# Nanobody design against a Corynebacterium helix-turn-helix protein

The target is a helix-turn-helix protein from Corynebacterium, possibly a single domain of it.

Target sequence: MAGHPRRKPDTYGLEIAAQMRSVLAAHNLRQRRVAELTSISTSQLSQYFRGEKSPTVDEFIEICIAMDIPPQEVFTKAIETVAARHRQIPGVEAYGATQRMMTGRS

Starting nanobody, numbered sequentially along the chain: QVQLQESGGGLVQPGGSLRLSCIASGRTSSISQMGWFRQVPGKERTFVSGILLKDDFTYYVNSVKGRFTISRDRAKNTVYLQMNSLKPEDTAVYYCAARERGEPWSYWGQGTQVTVSS

Backbone model:
Amino acid sequence: MAGHPRRKPDTYGLEIAAQMRSVLAAHNLRQRRVAELTSISTSQLSQYFRGEKSPTVDEFIEICIAMDIPPQEVFTKAIETVAARHRQIPGVEAYGATQRMMTGRS
Amino acid sequence: QVQLQESGGGLVQPGGSLRLSCIASGRTSSISQMGWFRQVPGKERTFVSGILLKDDFTYYVNSVKGRFTISRDRAKNTVYLQMNSLKPEDTAVYYCAARERGEPWSYWGQGTQVTVSS
């Protein structure tokens, strides 16, 4: 069973990858530098940052330490971001629907 | 330039405790993590514990988990290593270390000897 692929990331895995990419940008880090500070290969890190594979929990923590960000901050931000996408924002959806009705396309 | 000054090493019996301190001075605003390494003569320096200064997230090598606690005093730019339940294998020179964001550990203290013997 050599080379058996991991499950592909879904909602939270994809958002964790996005948050990790955001940390790279905010901290002005290149993935190669992160690889030098971890036990994880550049190839594997690239897959993690692109959201093509999920890191293990231990790998996730190691990456966060290398990027100088507390792991709980990345995890919490990812959960909050997914939750915020699903919240209805009163007025915004109504305004969009009203705009379409007001423009009155026959 | 960051300078690190350690204190608190000494001789203790097995099962005893010591608390190491490390004061950081100079251009410390760029320091993202501080930590402790240790070195036995004839061997390479090895990681013991670290702390992320942004949020005080702490991490440890497995052999010291539950026995050692890293902490810091933000007002004093000081990091501590509380070492409890000391064992003879903890005998080493302990170094305070610091790193800037995205960099290897590049600032080092002078080292302080910890000796655990009956």

All structures and outcomes here are computed predictions rather than measurements.

## 1. p.Met34Thr/p.Asp55Gln/p.Glu103Gly

With p.Met34Thr/p.Asp55Gln/p.Glu103Gly, the design ranks about level with the start, which remains the incumbent (the best design so far). Binder position 34, in CDR1, has no stable target contact either way, and Gln55 in CDR2 rests against target Pro70 as Asp55 did. In CDR3, Gly103 gives up the glutamate's salt bridge to target Arg33 and only grazes Leu37. Binder Lys54 also loses its salt bridge to target Glu73, so both bridges appear dispensable in this combination.

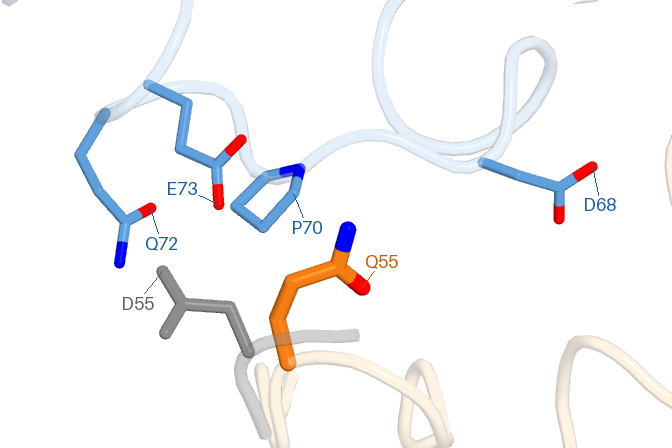
The p.Asp55Gln site, with the old side chain in gray, the new one in orange, and target Asp68, Pro70, Gln72 and Glu73 in blue. Dashes in these pictures mark polar contacts in a single prediction; the discussion ignores those that don't recur across predictions.

## 2. p.Arg99Ile

The p.Arg99Ile variant underperforms severely in silico. In the incumbent, this CDR3 arginine forms a salt bridge with target Asp68 and a hydrogen bond to the backbone of Ala66. An isoleucine side chain can do neither, which probably explains why the variant cannot be placed reliably on the target.

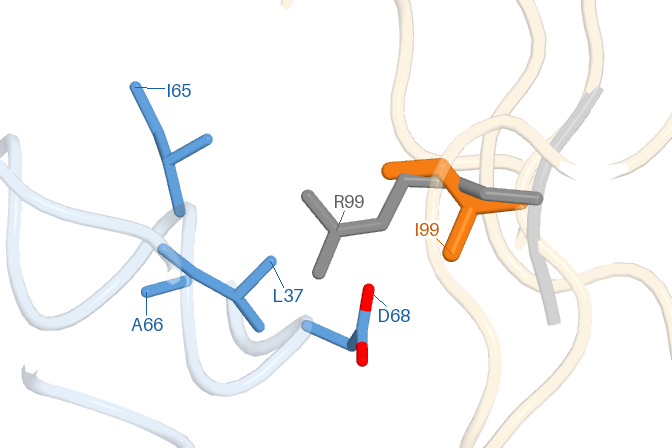
The p.Arg99Ile variant overlaid on the incumbent's pose, with target Leu37, Ile65, Ala66 and Asp68.

## 3. p.Ser32His/p.Asp55Ser/p.Tyr59Thr

The combination p.Ser32His/p.Asp55Ser/p.Tyr59Thr is predicted to be very harmful, and no dependable binding mode emerges. Binder Ser32, in CDR1, hydrogen-bonds to target Asp68, while Asp55 and Tyr59, in CDR2, lie against target Pro70 and Ile65 respectively. Histidine may be too bulky beside Asp68, and threonine too short to reach Ile65, but the effects cannot be separated.

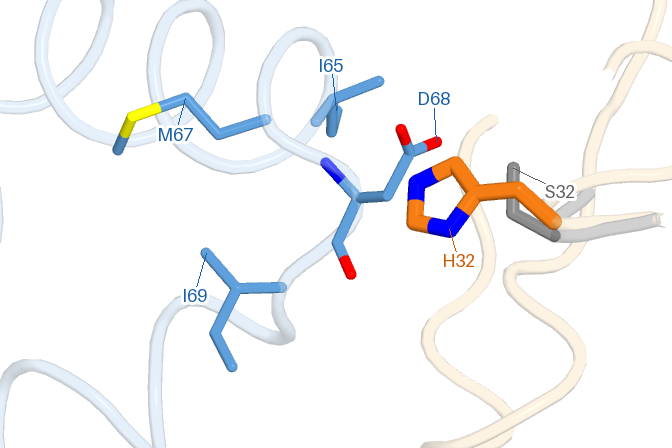
The p.Ser32His mutation superimposed on the incumbent's pose, near target Ile65, Met67, Asp68 and Ile69.

## 4. p.Lys54Tyr

With p.Lys54Tyr, the design ranks far lower and its placement becomes uncertain. The CDR2 lysine lies against target Pro70 and pairs with Glu73. Tyrosine replaces a flexible, positive side chain with a neutral ring. Since step 1 loses the same salt bridge at no evident net cost, the ring's bulk or the change in charge may matter more than the bridge itself.

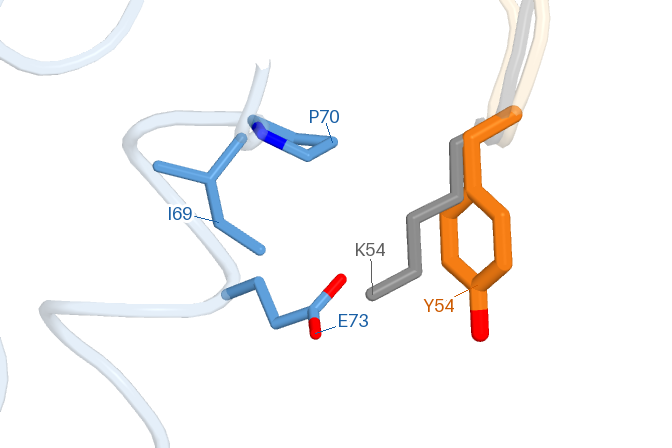
The p.Lys54Tyr variant laid onto the incumbent's pose, with target Ile69, Pro70 and Glu73.

## 5. p.Leu52Ala

The modelled interface deteriorates sharply with p.Leu52Ala. Binder Leu52, in CDR2, nestles against target Ile65, Asp68, Ile69 and Pro70, where a helix gives way to a loop. Trimming it to a methyl group presumably leaves this largely nonpolar patch uncovered, and the variant finds no convincing position on the target.

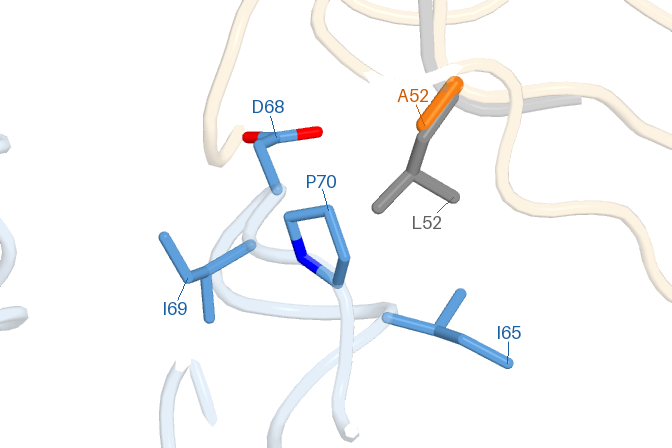
The p.Leu52Ala variant overlaid on the incumbent's pose, with target Ile65, Asp68, Ile69 and Pro70.

## 6. p.Arg101Gly

The p.Arg101Gly variant is expected to be a weaker binder. Arg101 in CDR3 leans on target His27 and Asp68. Glycine removes the side chain, takes a positive charge away from the aspartate's surroundings and may loosen the loop. Any of these could account for the lack of a well-defined complex.

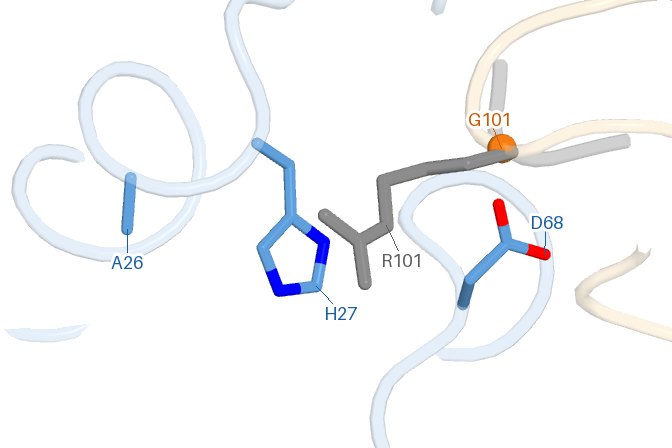
The p.Arg101Gly site beside target Ala26, His27 and Asp68.

## 7. p.Glu103Val

The mutation p.Glu103Val is predicted to be strongly harmful, leaving the binding mode unresolved. Valine cannot keep the salt bridge between binder Glu103 and target Arg33. That loss is tolerated in step 1, albeit alongside other mutations, so valine's branched shape may also be a poor fit for this part of CDR3.

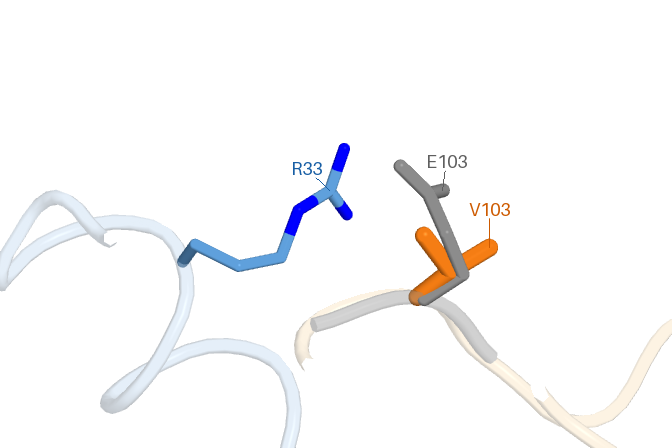
The p.Glu103Val variant superimposed on the incumbent's pose, with target Arg33.

## 8. p.Ser32Thr

The p.Ser32Thr variant outperforms the starting design in silico and becomes the incumbent. Like serine, Thr32 in CDR1 sits against target Asp68 and hydrogen-bonds to it. These unchanged contacts do not explain the gain, although the added methyl group may steady the hydroxyl or make the fit slightly closer.

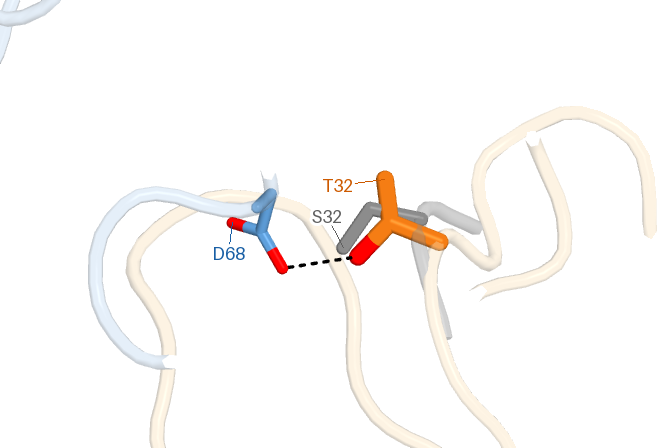
The p.Ser32Thr site next to target Asp68.

## 9. p.Pro104Arg

Adding p.Pro104Arg ranks the design far lower than the new incumbent. Binder Pro104, in CDR3, only brushes target Arg33 and Leu37, so there is little direct contact to lose. Arginine removes proline's backbone constraint and brings a positive charge toward Arg33. Either might unsettle the loop in this sequence context, and no reliable complex is obtained.

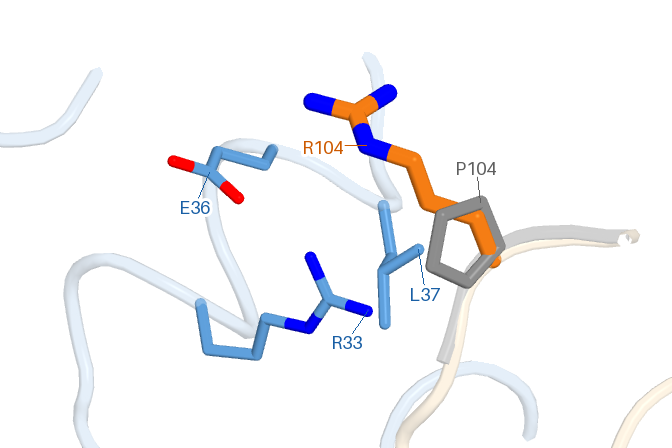
The p.Pro104Arg site near target Arg33, Glu36 and Leu37.

## 10. p.Gln33His/p.Phe57Trp/p.Arg101Ser

The triple mutant p.Gln33His/p.Phe57Trp/p.Arg101Ser underperforms by a wide margin in silico and has no settled placement. In the incumbent, CDR1 Gln33 hydrogen-bonds to target Asp68 and the Ile65 backbone, CDR2 Phe57 covers target Ile61, Ile65 and Pro71, and Arg101 meets target His27 and Asp68. Histidine may miss glutamine's bonding geometry, tryptophan may crowd the patch, and serine lacks arginine's reach. None can be singled out.

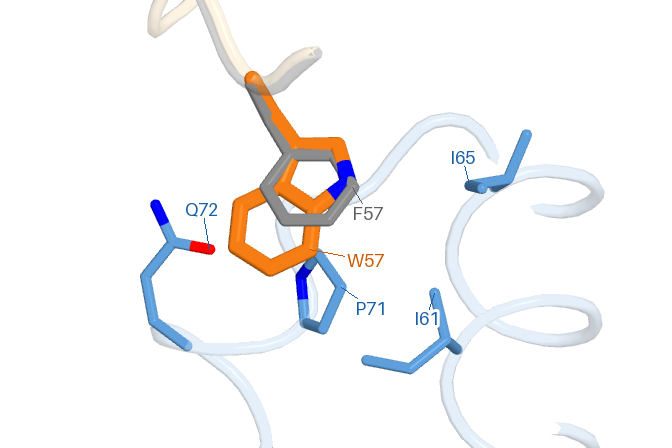
The p.Phe57Trp mutation laid onto the incumbent's pose, with target Ile61, Ile65, Pro71 and Gln72.

## 11. p.Phe57Leu/p.Arg99Ala/p.Gly102Trp

A much weaker binder is expected from p.Phe57Leu/p.Arg99Ala/p.Gly102Trp, whose position on the target is uncertain. Leucine offers less surface than Phe57 to target Ile61, Ile65 and Pro71. Alanine removes the bonds from Arg99 to target Ala66 and Asp68, a loss that step 2 suggests could suffice alone. Binder Gly102, in CDR3, hydrogen-bonds through its backbone to target Arg33 and Asp68, a close approach that tryptophan might obstruct.

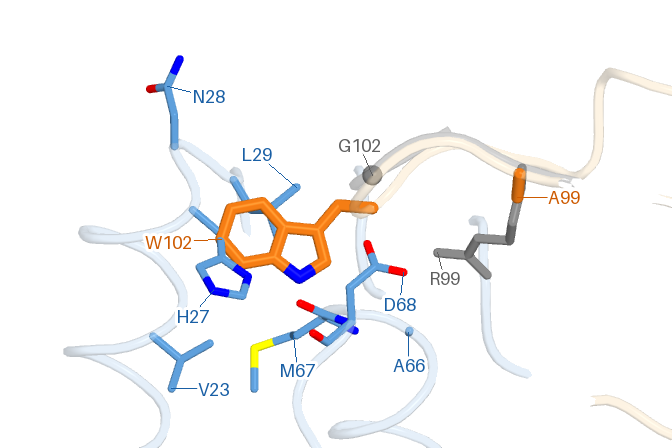
The p.Gly102Trp and p.Arg99Ala mutations overlaid on the incumbent's pose, with target His27, Leu29, Ala66, Asp68 and their neighbors.

## 12. p.Lys54Asp

With p.Lys54Asp, the modelled interface deteriorates drastically, and no trustworthy arrangement remains. The mutation shortens the side chain that touches target Pro70 and reverses the charge facing Glu73, directly beside the binder's own Asp55. Repulsion is plausible. Taken with step 4, the result suggests that this position prefers a long, flexible, positive residue.

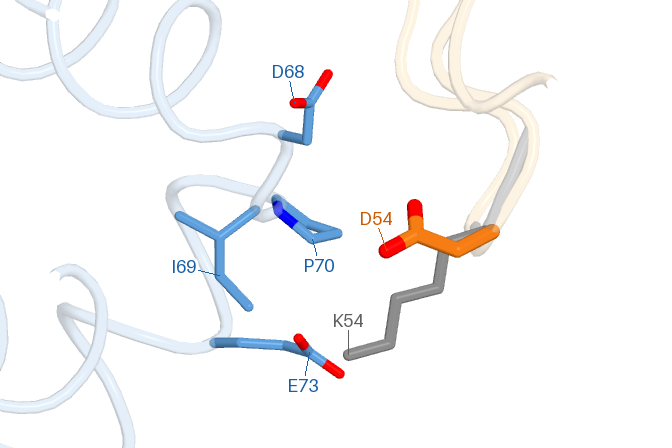
The p.Lys54Asp variant superimposed on the incumbent's pose, with target Asp68, Ile69, Pro70 and Glu73.

## 13. p.Glu103Gly

On its own, p.Glu103Gly is predicted to be very harmful. In the current incumbent, binder Glu103 makes only glancing contact with target Arg33 and Leu37, so the contacts do not explain why the variant cannot be docked with confidence. The same mutation is part of the neutral combination in step 1, which suggests that its effect depends on the rest of the sequence.

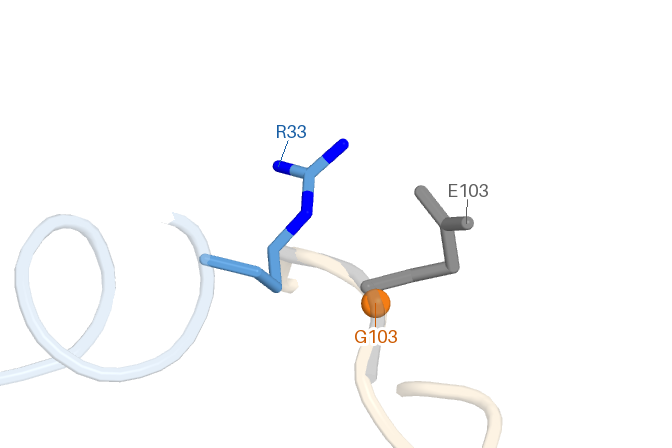
The p.Glu103Gly variant laid onto the incumbent's pose, with target Arg33.

## 14. p.Asp55Ser/p.Glu103Gly/p.Pro104Arg

The combination p.Asp55Ser/p.Glu103Gly/p.Pro104Arg ranks higher, and all three mutations join Thr32 in the incumbent. Binder Ser55 keeps the contact with target Pro70 while removing a negative charge close to Glu73. Gly103 skims target Leu37, and Arg104 gains a hydrogen bond to the backbone of target Glu36, despite lying near the like-charged Arg33. Elsewhere, binder Lys54 loses its contacts with Pro70 and Glu73, and Arg99 loses its salt bridge to Asp68.

Both CDR3 mutations are predicted to be very harmful singly (steps 9 and 13). Glycine's flexibility may let the adjacent arginine reach Glu36, and reduced repulsion at position 55 may also contribute, but the gain can be credited only to the set.

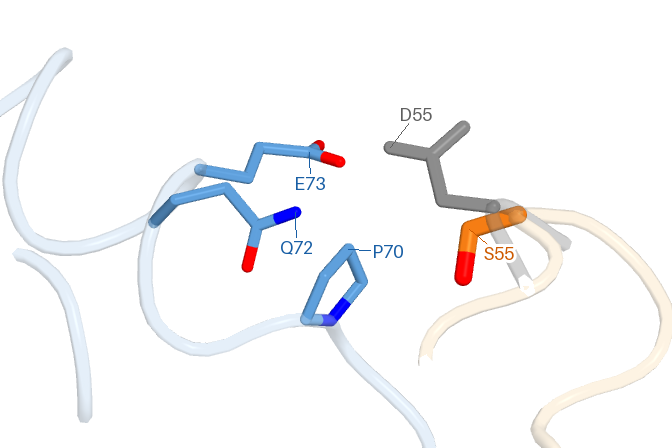
The p.Asp55Ser site beside target Pro70, Gln72 and Glu73.

## 15. p.Leu52Trp/p.Arg101Ile/p.Gly102Arg

The p.Leu52Trp/p.Arg101Ile/p.Gly102Arg variant falls far short of the incumbent in silico and yields no credible complex. Tryptophan may overfill the space where binder Leu52 meets target Asp68, Ile69 and Pro70. Isoleucine shortens and neutralizes Arg101, which rests on target His27. Arginine at 102 puts a positive charge where the glycine backbone bonds to target Arg33. Each is a possible cause.

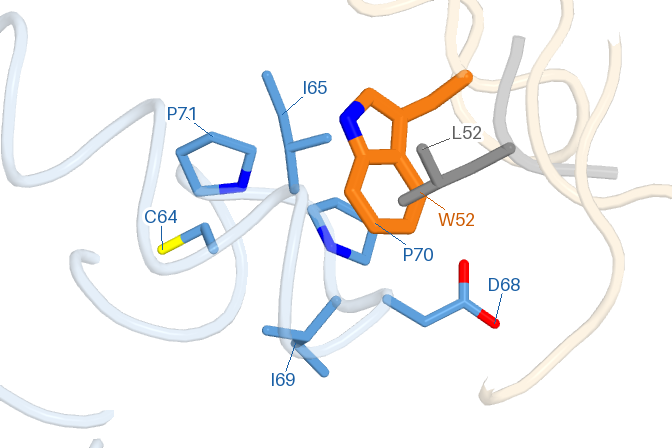
The p.Leu52Trp site among target Cys64, Ile65, Asp68, Ile69, Pro70 and Pro71.

## 16. p.Phe57His

The p.Phe57His variant is expected to be a far weaker binder. Binder Phe57 now lies across target Ile65, Pro70 and Pro71, all of them nonpolar. Histidine retains a flat ring but is smaller and more polar, and it is left without a dependable binding mode. This suggests that the patch needs a hydrophobic partner and that aromatic character alone is insufficient.

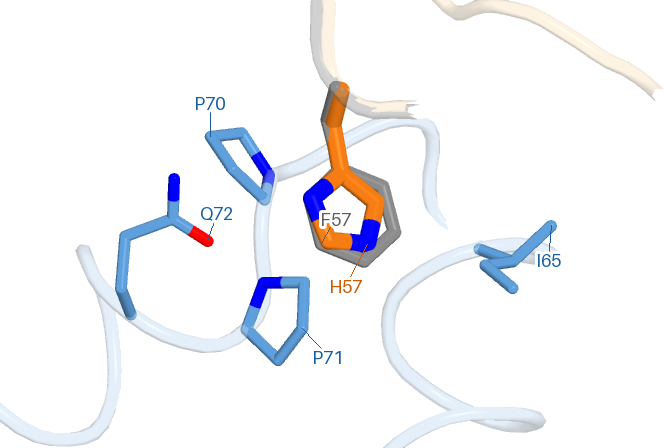
The p.Phe57His variant overlaid on the incumbent's pose, with target Ile65, Pro70, Pro71 and Gln72.

## 17. p.Trp105Phe

The mutation p.Trp105Phe is predicted to be helpful and is carried forward. Neither residue at this CDR3 position makes lasting contact with the target. However, binder Arg99 regains its salt bridge to target Asp68, and Arg101 forms one as well. The effect therefore appears indirect, with the smaller ring perhaps letting the loop present both arginines more favorably.

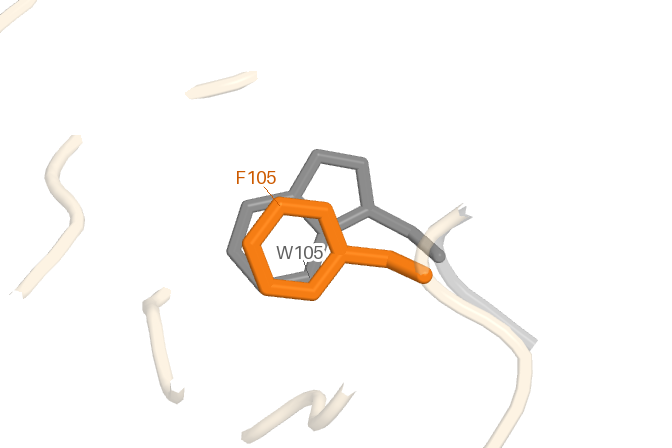
The p.Trp105Phe site, with no target residue close enough to be drawn.

## 18. p.Thr32Asn/p.Phe57Arg/p.Arg104Tyr

With p.Thr32Asn/p.Phe57Arg/p.Arg104Tyr, the design ranks far lower and cannot be positioned with confidence. Asparagine alters the geometry of the hydrogen bond from binder Thr32 to target Asp68. Arginine brings a charge to the mostly nonpolar surface of target Ile65, Pro70, Pro71 and Gln72 that Phe57 covers. Tyrosine may not reproduce the bond from Arg104 to the target's Glu36 backbone. Step 16 makes position 57 a likely contributor, though it is not isolated here.

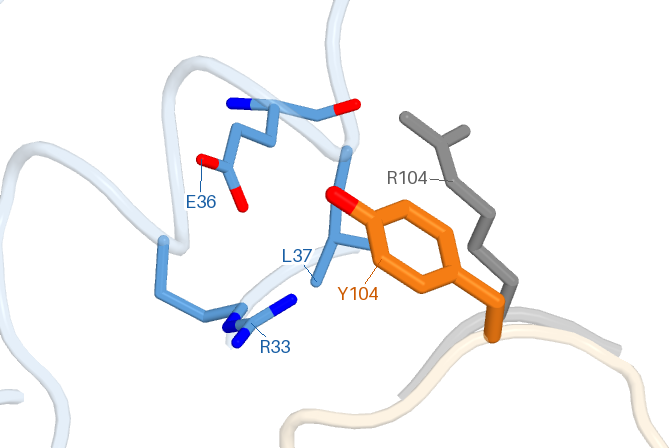
The p.Arg104Tyr mutation superimposed on the incumbent's pose, with target Arg33, Glu36 and Leu37.

## Final design and target preferences

The best design comes from step 17 and carries p.Ser32Thr/p.Asp55Ser/p.Glu103Gly/p.Pro104Arg/p.Trp105Phe. It ranks far higher than the start, and its interface is predicted with moderate confidence.

Final sequence: QVQLQESGGGLVQPGGSLRLSCIASGRTSSITQMGWFRQVPGKERTFVSGILLKSDFTYYVNSVKGRFTISRDRAKNTVYLQMNSLKPEDTAVYYCAARERGGRFSYWGQGTQVTVSS

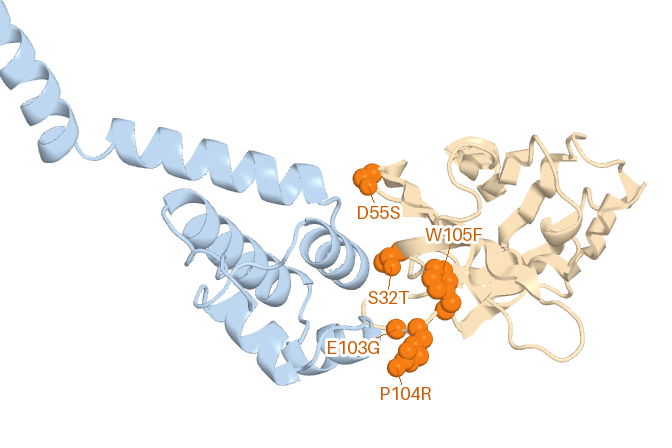
The whole final complex, with the target in pale blue, the binder in pale orange and the side chains that differ from the start as orange spheres.

The predictions favor a binder that surrounds the target's loop residue Asp68 with hydrogen-bond donors and positive charge. Thr32, preferred over serine, and Gln33 supply hydrogen bonds, while Arg99 and Arg101 supply salt bridges. Gln33 and Arg99 also bond to the target backbone at Ile65 and Ala66, and Arg101 rests on His27.

The adjoining nonpolar surface of target Ile65, Ile69, Pro70 and Pro71 favors hydrophobic cover from binder Leu52 and Phe57, with Tyr59 also touching Ile65. Near target Glu73, the preferred design has a neutral Ser55 and retains Lys54, although the lysine's salt bridge does not persist. In CDR3, Arg104 reaches the target's Glu36 backbone and is favored only in combination with Gly103 and Ser55, while phenylalanine is preferred to tryptophan at the non-contacting position 105.

The predictions argue against removing Arg99 or Arg101, shrinking Leu52, making position 57 polar, placing tyrosine or aspartate at 54, and introducing Val103, Gly103 or Arg104 in isolation.